# Editing an antibody Fv against ribosomal protein uL22

The Fv covered a surface of bacterial large ribosomal subunit protein uL22 that combined an exposed helical face, an acidic patch and the C-terminal end of the chain. Every complex described here was a model, and every outcome was predicted from those models rather than measured.

Target sequence: MEVKAIVKTVRVTPRKARLVLDEIRGLDVDHAAAILRYTPNSASKVIAKVLDSAIANATNNHQLDEEKLYISACYADEGVTMKRFRPRAKGSAAPIMKRTSHITVVVSERA

Starting Fv: VH: EVQLQQSGPELEKPGASVKISCKASGYIFTFHRMNWVKQSNGKSLEWIGNIFPLLNLTSYNQKFKGRATLTVDKSSSTAYMQLKSLTSEDSAVYYCARKDIDIRSIAYWGQGTTLTVSS VL: DIQMTQSPASLSASVGETVTITCRASKNIGYYLAWYQQKQGKSPQLLVYNANNLFEGVPSRFSGSGSGTQFSLKINSLQPEDFGSYYCQHRYSSPRTFGGGTKLEIK

The two are predicted to dock like this:
């Protein structure tokens, strides 16, 4: 049985999110939770919340054995790109691109 | 070196509550689940449940759900087990215990806390 | 819940003898079984994990075997310090139940 959590449109780039997700893929949820707290960046903080939600759903709603839970899948999809403009000396503005991500974490019980 | 130091013996009346403590040292307390085990009559061992201190996430043996409550104090690296509505059948030795992360079986035990429930 | 049935419930043996204690699971638990030793008045101590791996510091006279539903703990050449109680426990699922124990008396 797979249990997932998703957060949409977070202000973290997909590339930055994927670097962190690659470090936790396949790990036991307790181990992954610890890694995310020891990695001090914005992507780790967001992913930690998504993992917490997946664990809570698995244990509270589906009665899964939390000691068998591992990250069976995790990925980041591109969200909307937000445009902002920085003033220039000649009265024009240059666009600033702010990428967002949709982050999915899936947990399952080990066999 | 992992060490688990439990609170001392308890004597209680039926219907009361008791709270047993387990102070951990020698490892990062919040990263490891703390298990609780009951030993009746110096023989029978029963798993009560565990708590993951990092997330405050609990799991209980159904037999003890509703009567046992597992909590932690992260700042003092201390785990607690509270047992309410005591009966004489709760008279036992209670252990806190931690699994080895690589082995995934319990490898570290507290010294035990004797609970006596008598009228 | 998975029931763990140990046999014998008690046994007596002399120093130097070899004994075998068995544990049967009510369901196939793979190799997810541990053995514990508990000396009188002490906490349990891990001897064997994953059915057949000795925990560090455990003497080589101890060995575990089995998988699925049938498991054994063998103690070669018993020593005076080996008396006490022995328990199996599975970690296949919640709750992680223990066997009823085997009391080993040395005479």
């Amino acid at each position: 049985m797979e249990v997932k959590a998703i957060v949409k449109t977070v202000r973290v780039t997909p590339r930055k999110a994927r670097l962190v997700l690659d470090e936790i893929r396949g790990l036991d949820v307790d181990h992954a939770a610890a890694i995310l707290r020891y990695t001090p960046n914005s992507a780790s903080k967001v992913i930690a919340k998504v993992l917490d939600s997946a664990i809570a759903n698995a244990t509270n709603n589906h009665q899964l054995d939390e000691e068998k839970l591992y990250i069976s899948a995790c990925y980041a999809d591109e969200g909307v790109t937000m445009k902002r403009f920085r003033p220039r000396a000649k009265g024009s503005a240059a666009p600033i691109m702010k990428r967002t991500s949709h982050i999915t974490v899936v947990v399952s019980e080990r066999a | 070196e992992v060490q688990l130091q439990q609170s001392g013996p308890e004597l209680e009346k039926p219907g009361a509550s008791v709270k047993i403590s387990c102070k951990a040292s020698g490892y990062i307390f919040t990263f490891h689940r703390m298990n609780w085990v009951k030993q009746s009559n110096g023989k029978s061992l029963e798993w009560i449940g565990n708590i993951f201190p990092l997330l405050n996430l609990t799991s209980y043996n159904q037999k003890f759900k509703g009567r046992a409550t597992l909590t932690v104090d992260k700042s003092s690296s201390t785990a607690y087990m509270q047992l309410k509505s005591l009966t004489s059948e709760d008279s036992a030795v209670y252990y806190c215990a931690r699994k080895d992360i690589d082995i995934r079986s319990i490898a570290y035990w507290g010294q035990g806390t004797t609970l006596t429930v008598s009228s | 819940d998975i029931q763990m049935t140990q046999s014998p419930a008690s046994l007596s043996a002399s120093v130097g003898e070899t004994v075998t204690i068995t544990c049967r699971a009510s369901k196939n638990i793979g190799y997810y079984l541990a053995w514990y030793q508990q000396k009188q008045g002490k906490s349990p101590q891990l001897l064997v994990y994953n059915a057949n791996n000795l925990f560090e510091g455990v003497p080589s006279r101890f060995s575990g075997s089995g998988s699925g539903t049938q498991f054994s703990l063998k103690i070669n050449s018993l020593q005076p310090e080996d008396f006490g109680s022995y328990y199996c426990q599975h970690r296949y699922s919640s709750p992680r139940t223990f066997g009823g124990g085997t009391k080993l008396e040395i005479k």

Numbering runs sequentially along each chain. Binder residues carry VH or VL, and residues without a prefix belong to the target.

## The acidic patch and its edge

The first mutant was VL R96N, in CDR-L3, where the arginine formed salt bridges with D65 and E67. It was far inferior to the starting design by the score. The asparagine only grazed E67, and VL Y92 lost its backbone hydrogen bond to K68, although VH R33 picked up a bridge to E67. A short, neutral side chain probably could not replace a cation that reached two carboxylates.

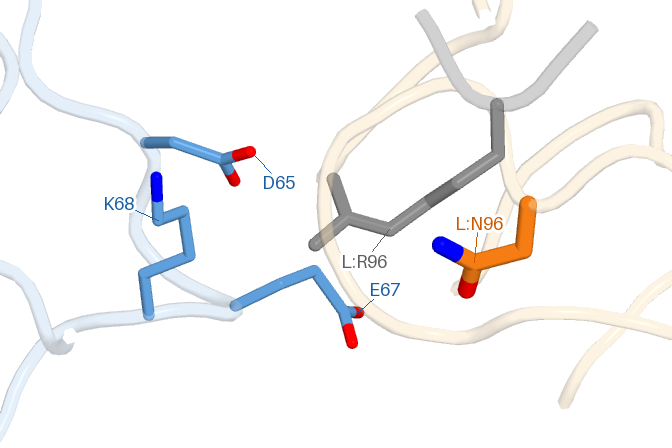
VL R96N beside D65, E67 and K68, with the old side chain gray, the new one orange and target residues blue. Throughout, dashed lines are the polar contacts of just the one model drawn; the text follows the consensus of the predictions, so the two can differ.

VH R33Y/L55H replaced a CDR-H1 arginine that bridged D30 and E66, and a CDR-H2 leucine that brushed A33, R37, D52 and I55. The result was a large predicted loss, with no reliable placement on the target. Removing two salt bridges was a plausible cause, but the histidine may have contributed.

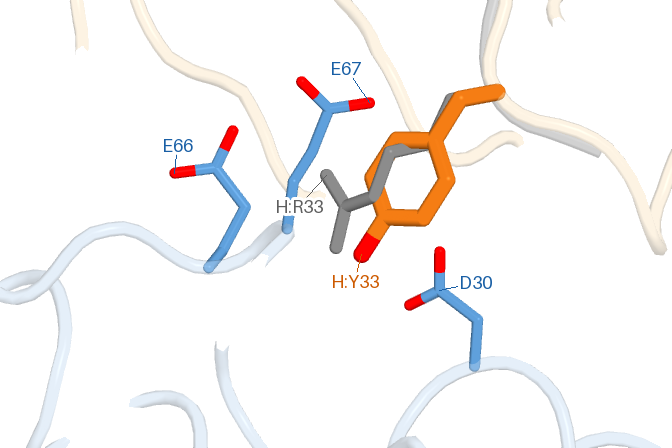
VH R33Y, overlaid on the earlier pose, with D30, E66 and E67.

VL Y92Q/R96E changed the tyrosine whose backbone bonded to K68, along with the arginine paired with D65 and E67. By the score this mutant was far inferior, and its binding mode was uncertain. A glutamate facing two acids would be expected to repel them, though its effect was not separated from the glutamine's.

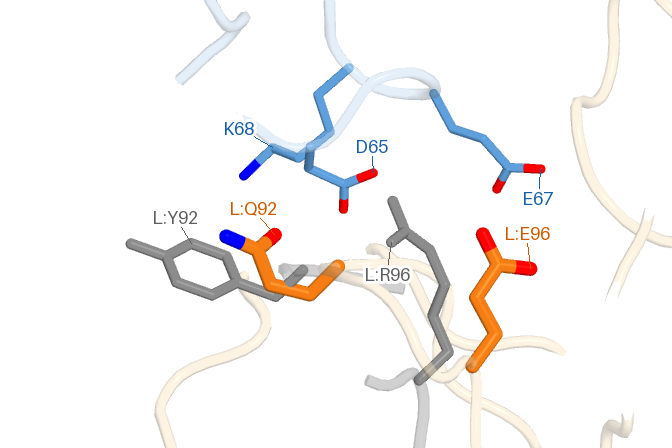
VL R96E and VL Y92Q near D65, E67 and K68.

In VH F52K, lysine replaced a CDR-H2 ring that rested against D30 and A33. A large predicted loss followed, and the model found no convincing pose. Despite the nearby acid, this spot seemed to need a flat, nonpolar surface more than another positive charge.

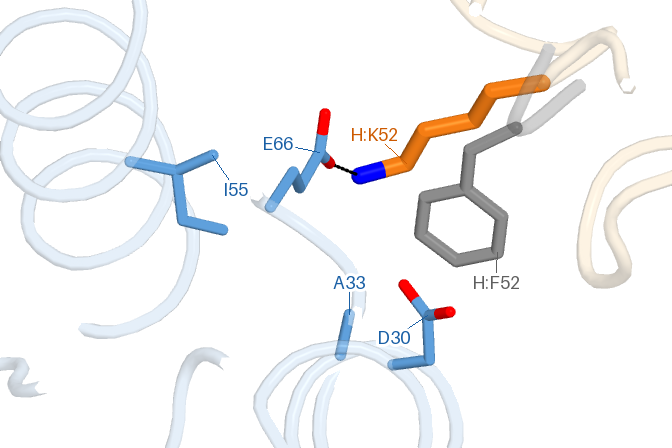
VH F52K with D30, A33, I55 and E66.

## CDR-H3 beside target H31

VH D102L changed an aspartate that made no consistent contact with the target. This mutant was superior by the score and became the current lead. The leucine lay against H31 and neighboring VH I101 packed on D30, while VL S94 lost its backbone hydrogen bond to D65. The edit likely helped by adding nonpolar contact and removing a negative charge near an acidic surface.

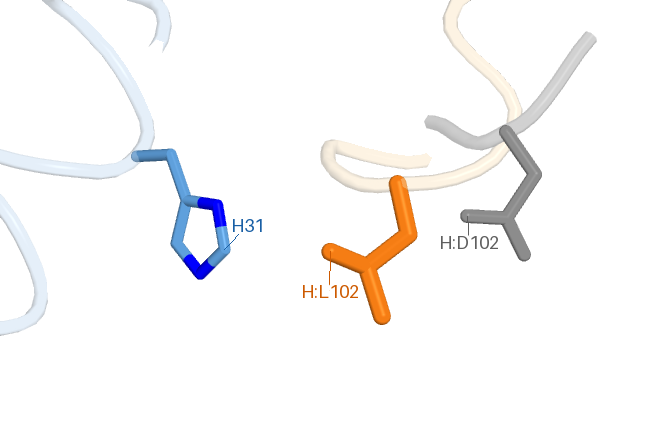
VH D102L next to H31.

VH I101L/VL Y32L altered the isoleucine lying on D30 and H31, and a CDR-L1 tyrosine that just reached A111. Against the current lead, it gave a large predicted loss. Both new leucines made only glancing contacts. VH L102 left H31 and VH K99 lost its salt bridge to E67, although the VL S94 bond returned. CDR-H3 appeared to have loosened, and either edit could have been responsible.

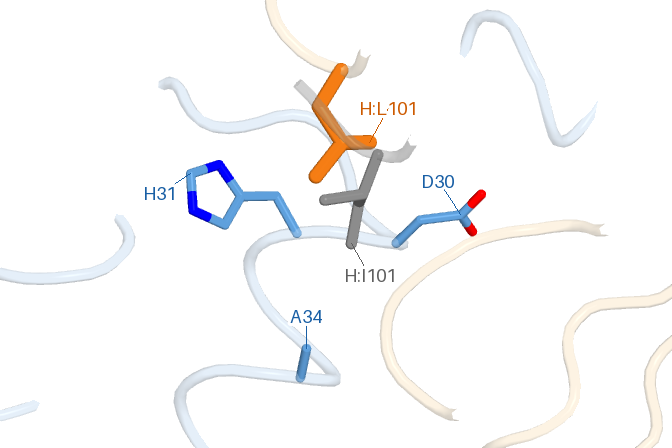
VH I101L with D30, H31 and A34.

## CDR-H2 and the helical face

VH L55F enlarged the leucine that lightly touched A33, R37, D52 and I55. The mutant proved far inferior by the score and could not be docked with confidence. Sparse contact evidently did not guarantee spare room, and a rigid ring may have fitted poorly between the helices.

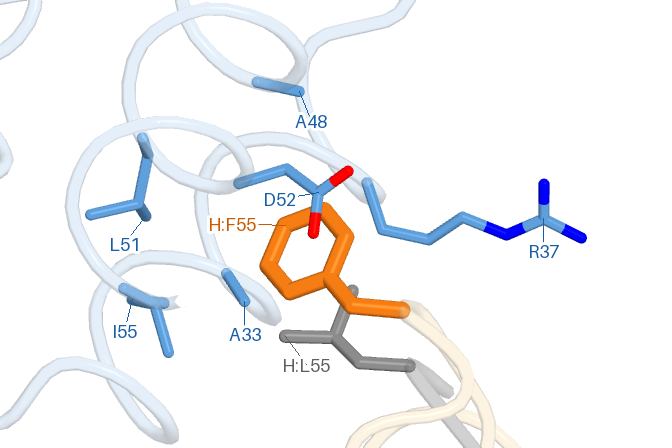
VH L55F among A33, R37, A48, L51, D52 and I55.

VH F52Y added a hydroxyl to the ring that packed on D30 in the current lead. The outcome was a predicted loss. The tyrosine hydrogen-bonded to R37 and D52, but in a shifted pose: VH F31 left A34 and Y38, and VH K99 replaced VH R33 as the salt-bridge partner of D30. The new polar contacts apparently did not repay the displaced ones.

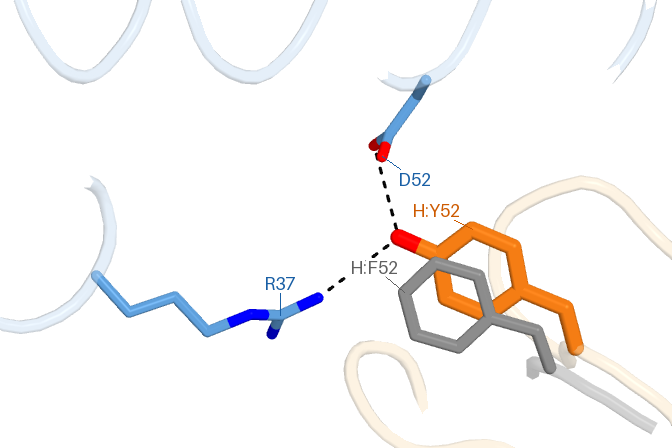
VH F52Y with R37 and D52, the old binder laid onto the new pose.

VH F52Y/L54F/VL S93W put larger aromatics at the phenylalanine on D30, a leucine covering A33, A34 and R37, and a serine that skimmed D65. Together they produced a large predicted loss and no dependable pose. The tyrosine had been unfavorable alone, and the other two rings may have added crowding.

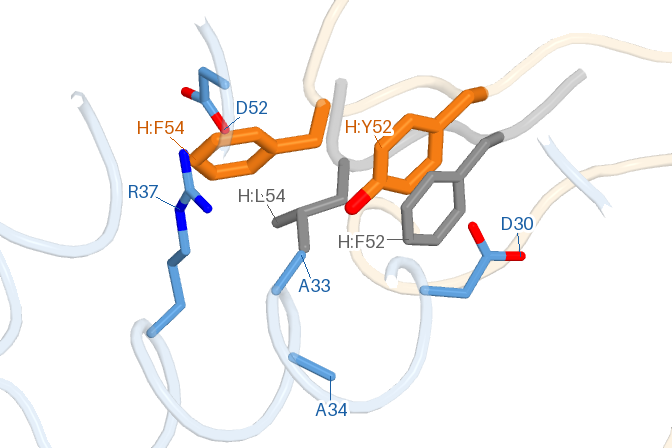
VH L54F and VH F52Y, overlaid on the earlier pose, with D30, A33, A34, R37 and D52.

VH L54R placed a charge where the leucine covered A33, A34 and R37. It was inferior by the score. The arginine formed a salt bridge with D52, and the Fv moved, again losing the VH F31 packing on A34 and Y38 and the VH R33 bridge to D30. Two alanines and an arginine probably suited leucine better than a second cation.

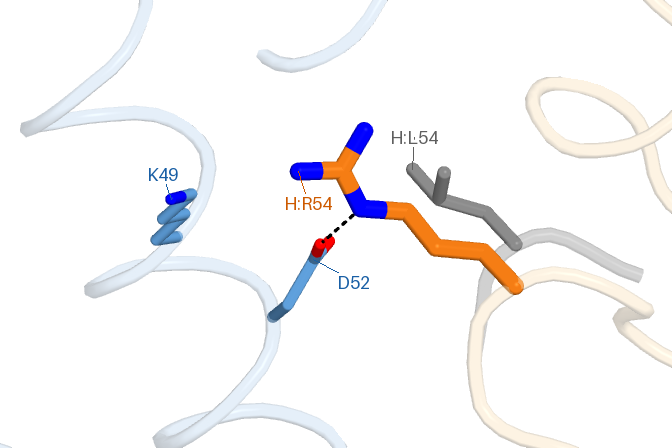
VH L54R with K49 and D52, the old binder laid onto the new pose.

VH T58I/I101L combined an edit at a CDR-H2 threonine that barely reached E66 with one at the isoleucine on D30 and H31. A predicted gain made this the current lead. VH L101 retained both contacts, VH I58 stayed marginal, and VH S59 gained a hydrogen bond to E66. That bond may have helped, but neither edit could take sole credit. Leucine was tolerated at VH 101 here, which cast suspicion on VL Y32L in the earlier pair.

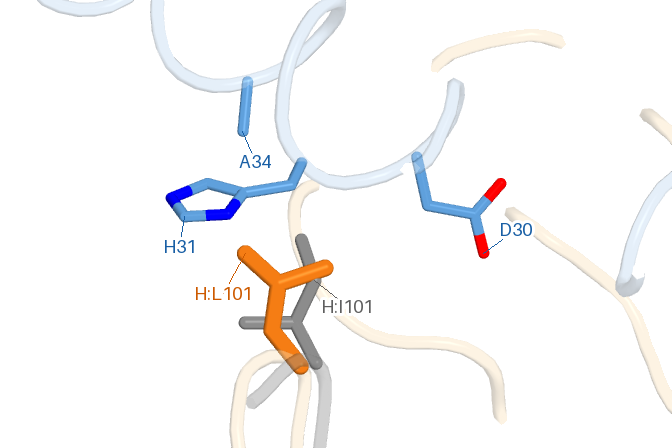
VH I101L beside D30, H31 and A34.

## Aromatic and charged contacts across the site

VH F31R/L102F/VL R96E replaced the CDR-H1 ring on A34, R37 and Y38, the leucine on H31, and the arginine bridging D65 and E67. This combination was far inferior by the score, leaving the pose unresolved. It brought like charges toward both R37 and the acidic patch, and either mismatch might have been enough.

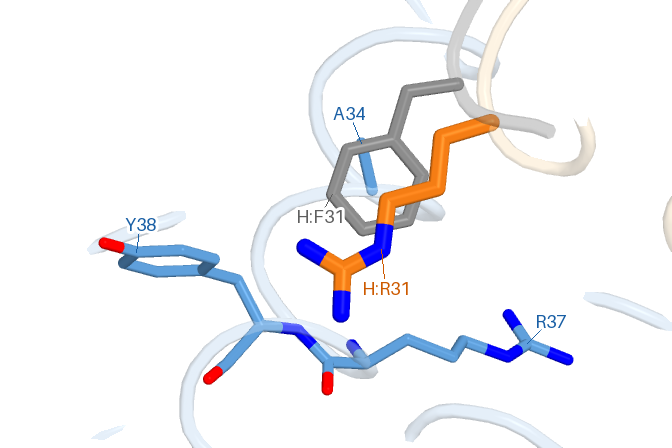
VH F31R, overlaid on the earlier pose, with A34, R37 and Y38.

VH F52V/L57I/R104L changed the ring on D30, a leucine against E66, and a CDR-H3 arginine that bridged D28 while lying near the like charge of R110. The predicted loss was large. VH V52 and VH I57 had no stable contacts, and VH L104 touched D28 but could not form a salt bridge. In the shifted pose, VH H32 reached Y38, while VH R33 lost its packing on E67 and VH N50 its hydrogen bond there. Several supports seemed to have gone at once.

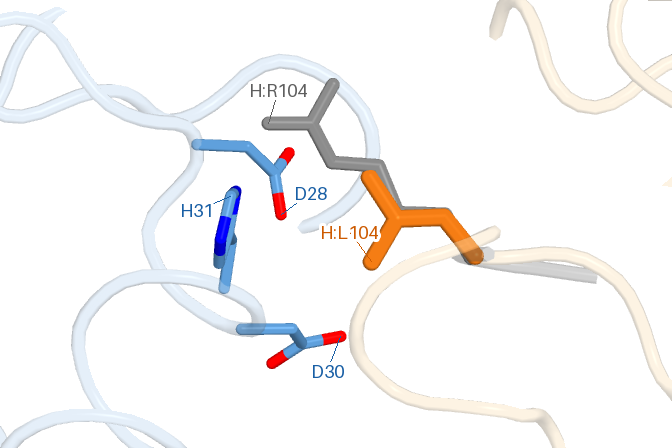
VH R104L with D28, D30 and H31, the old binder laid onto the new pose.

VH R104K exchanged that same arginine, paired with D28, for lysine. The mutant was about level by the score, so the current lead was kept. Lysine preserved the bridge and remained close to R110, and VH K99 added a bridge to D30. Either cation appeared adequate in this setting.

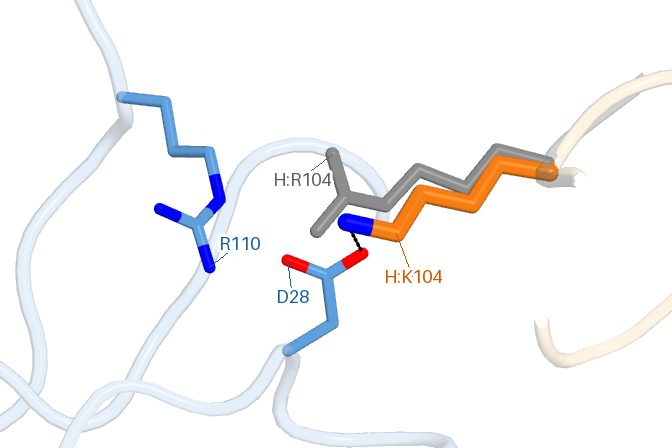
VH R104K with D28 and R110.

VH F52R/VL Y92A/S94H altered the ring on D30, a tyrosine now only brushing K68 and A111, and the serine whose backbone again bonded to D65. It brought a large predicted loss, with no trustworthy binding mode. The result echoed lysine at VH 52, though the VL edits could also have mattered.

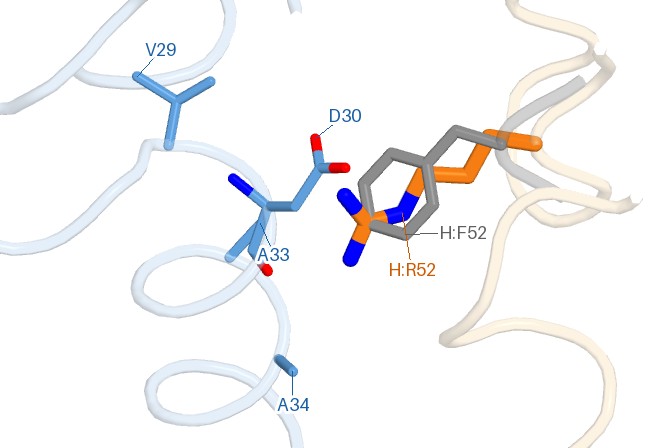
VH F52R, overlaid on the earlier pose, with V29, D30, A33 and A34.

## The rim of the site

VH L101W/I103L/VL G30N changed the leucine on D30 and H31, plus a CDR-H3 isoleucine and a CDR-L1 glycine that had no regular target contacts. Superior by the score, this mutant became the current lead. The tryptophan packed on H31 and A34, while VH L102 gave up H31. VH L103 still had no steady contact, and VL N30 grazed A111. VL Y32 now packed on A111 and hydrogen-bonded to its backbone, and VH R104 lay against R110. Broader cover of the helix and a closer fit at the C-terminus both plausibly helped, but no edit was isolated.

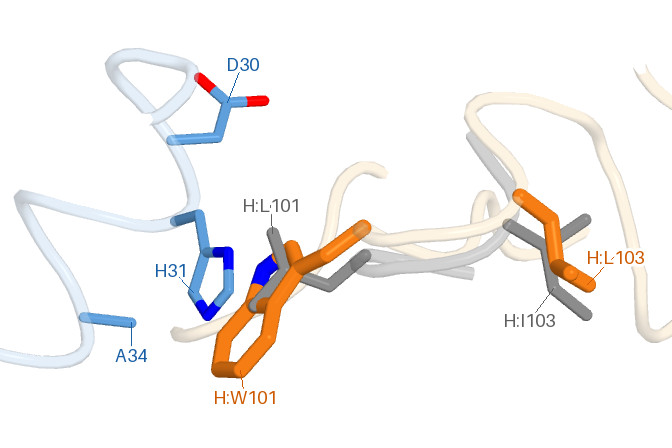
VH L101W and VH I103L with D30, H31 and A34.

VH R104K/VL Y32D replaced the arginine that bridged D28 and packed on R110, and the tyrosine holding A111. The pair registered a predicted loss. Lysine kept the bridge but not the R110 packing, and the aspartate made no lasting contact. Since VH R104K had been neutral on an earlier lead, losing the tyrosine was the likelier cause, although the arginine had since gained a contact.

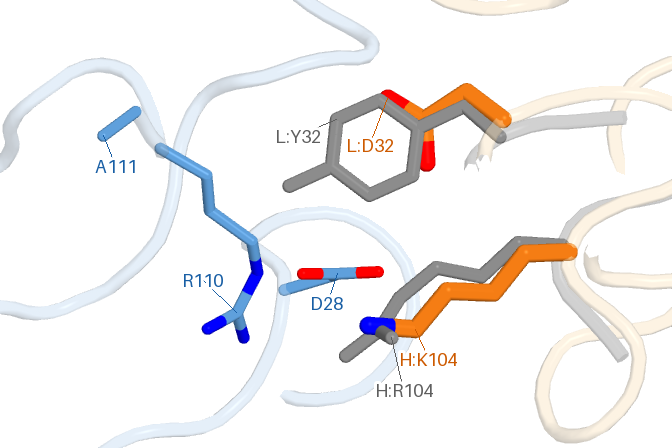
VH R104K and VL Y32D with D28, R110 and A111.

VH I28Y/L54E/VL R96K edited a CDR-H1 isoleucine on Y38, the leucine on A33 and R37, and the arginine spanning D65 and E67. This mutant was inferior by the score. VH Y28 still packed on Y38, and VH E54 bridged R37 but left A33. VL K96 bridged only E67. Also lost were the VH K99 bridge to E67, the VL Y32 packing on A111 and the VL Y92 backbone bond to K68. One new ion pair apparently could not offset these losses.

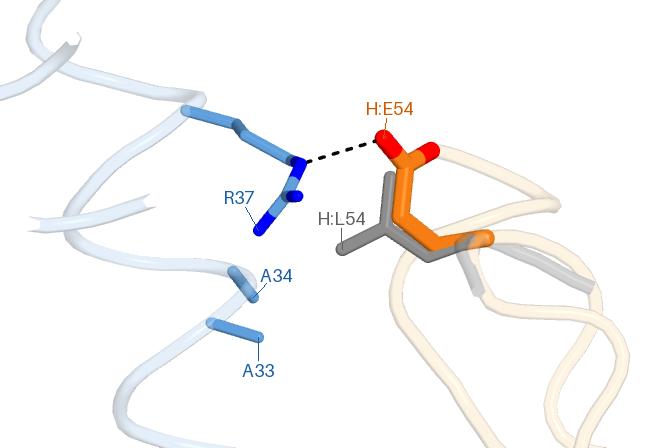
VH L54E with A33, A34 and R37.

## What the uL22 surface asks of a binder

The best design carried VH T58I/I101W/D102L/I103L and VL G30N. It was far superior to the start by the score, with a confidently modeled interface.

Final Fv: VH: EVQLQQSGPELEKPGASVKISCKASGYIFTFHRMNWVKQSNGKSLEWIGNIFPLLNLISYNQKFKGRATLTVDKSSSTAYMQLKSLTSEDSAVYYCARKDWLLRSIAYWGQGTTLTVSS VL: DIQMTQSPASLSASVGETVTITCRASKNINYYLAWYQQKQGKSPQLLVYNANNLFEGVPSRFSGSGSGTQFSLKINSLQPEDFGSYYCQHRYSSPRTFGGGTKLEIK

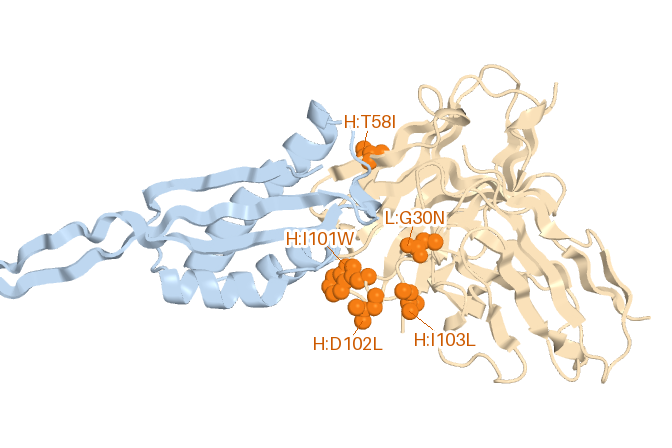
The final complex, with the target pale blue, the binder pale orange and side chains that differ from the start shown as orange spheres.

The predictions favored cations facing the target's acids: VH R33 at D30 and E66, VH K99 at E67, and VL R96 at D65 and E67. Arginine or lysine at VH 104 served D28. Hydrogen bonds from VH N50 to E67, VH S59 to E66 and the VL Y92 backbone to K68 completed this polar region.

On the helical face, they favored hydrophobic side chains: VH I28 and VH F31 around Y38, VH F52 and VH L54 around A33, and VH W101 over H31 and A34. Leucine was preferred to aspartate at VH 102, and the best design used the ring and hydrogen bonding of VL Y32 to hold A111.

The models argued against removing or reversing the charge at VL 96, enlarging VH L55, and replacing VH F52 or VH L54, although several substitutions were tried only in combination. Reaching for D52 from CDR-H2 was also best avoided, since the new polar bonds came with a shifted pose and a predicted loss.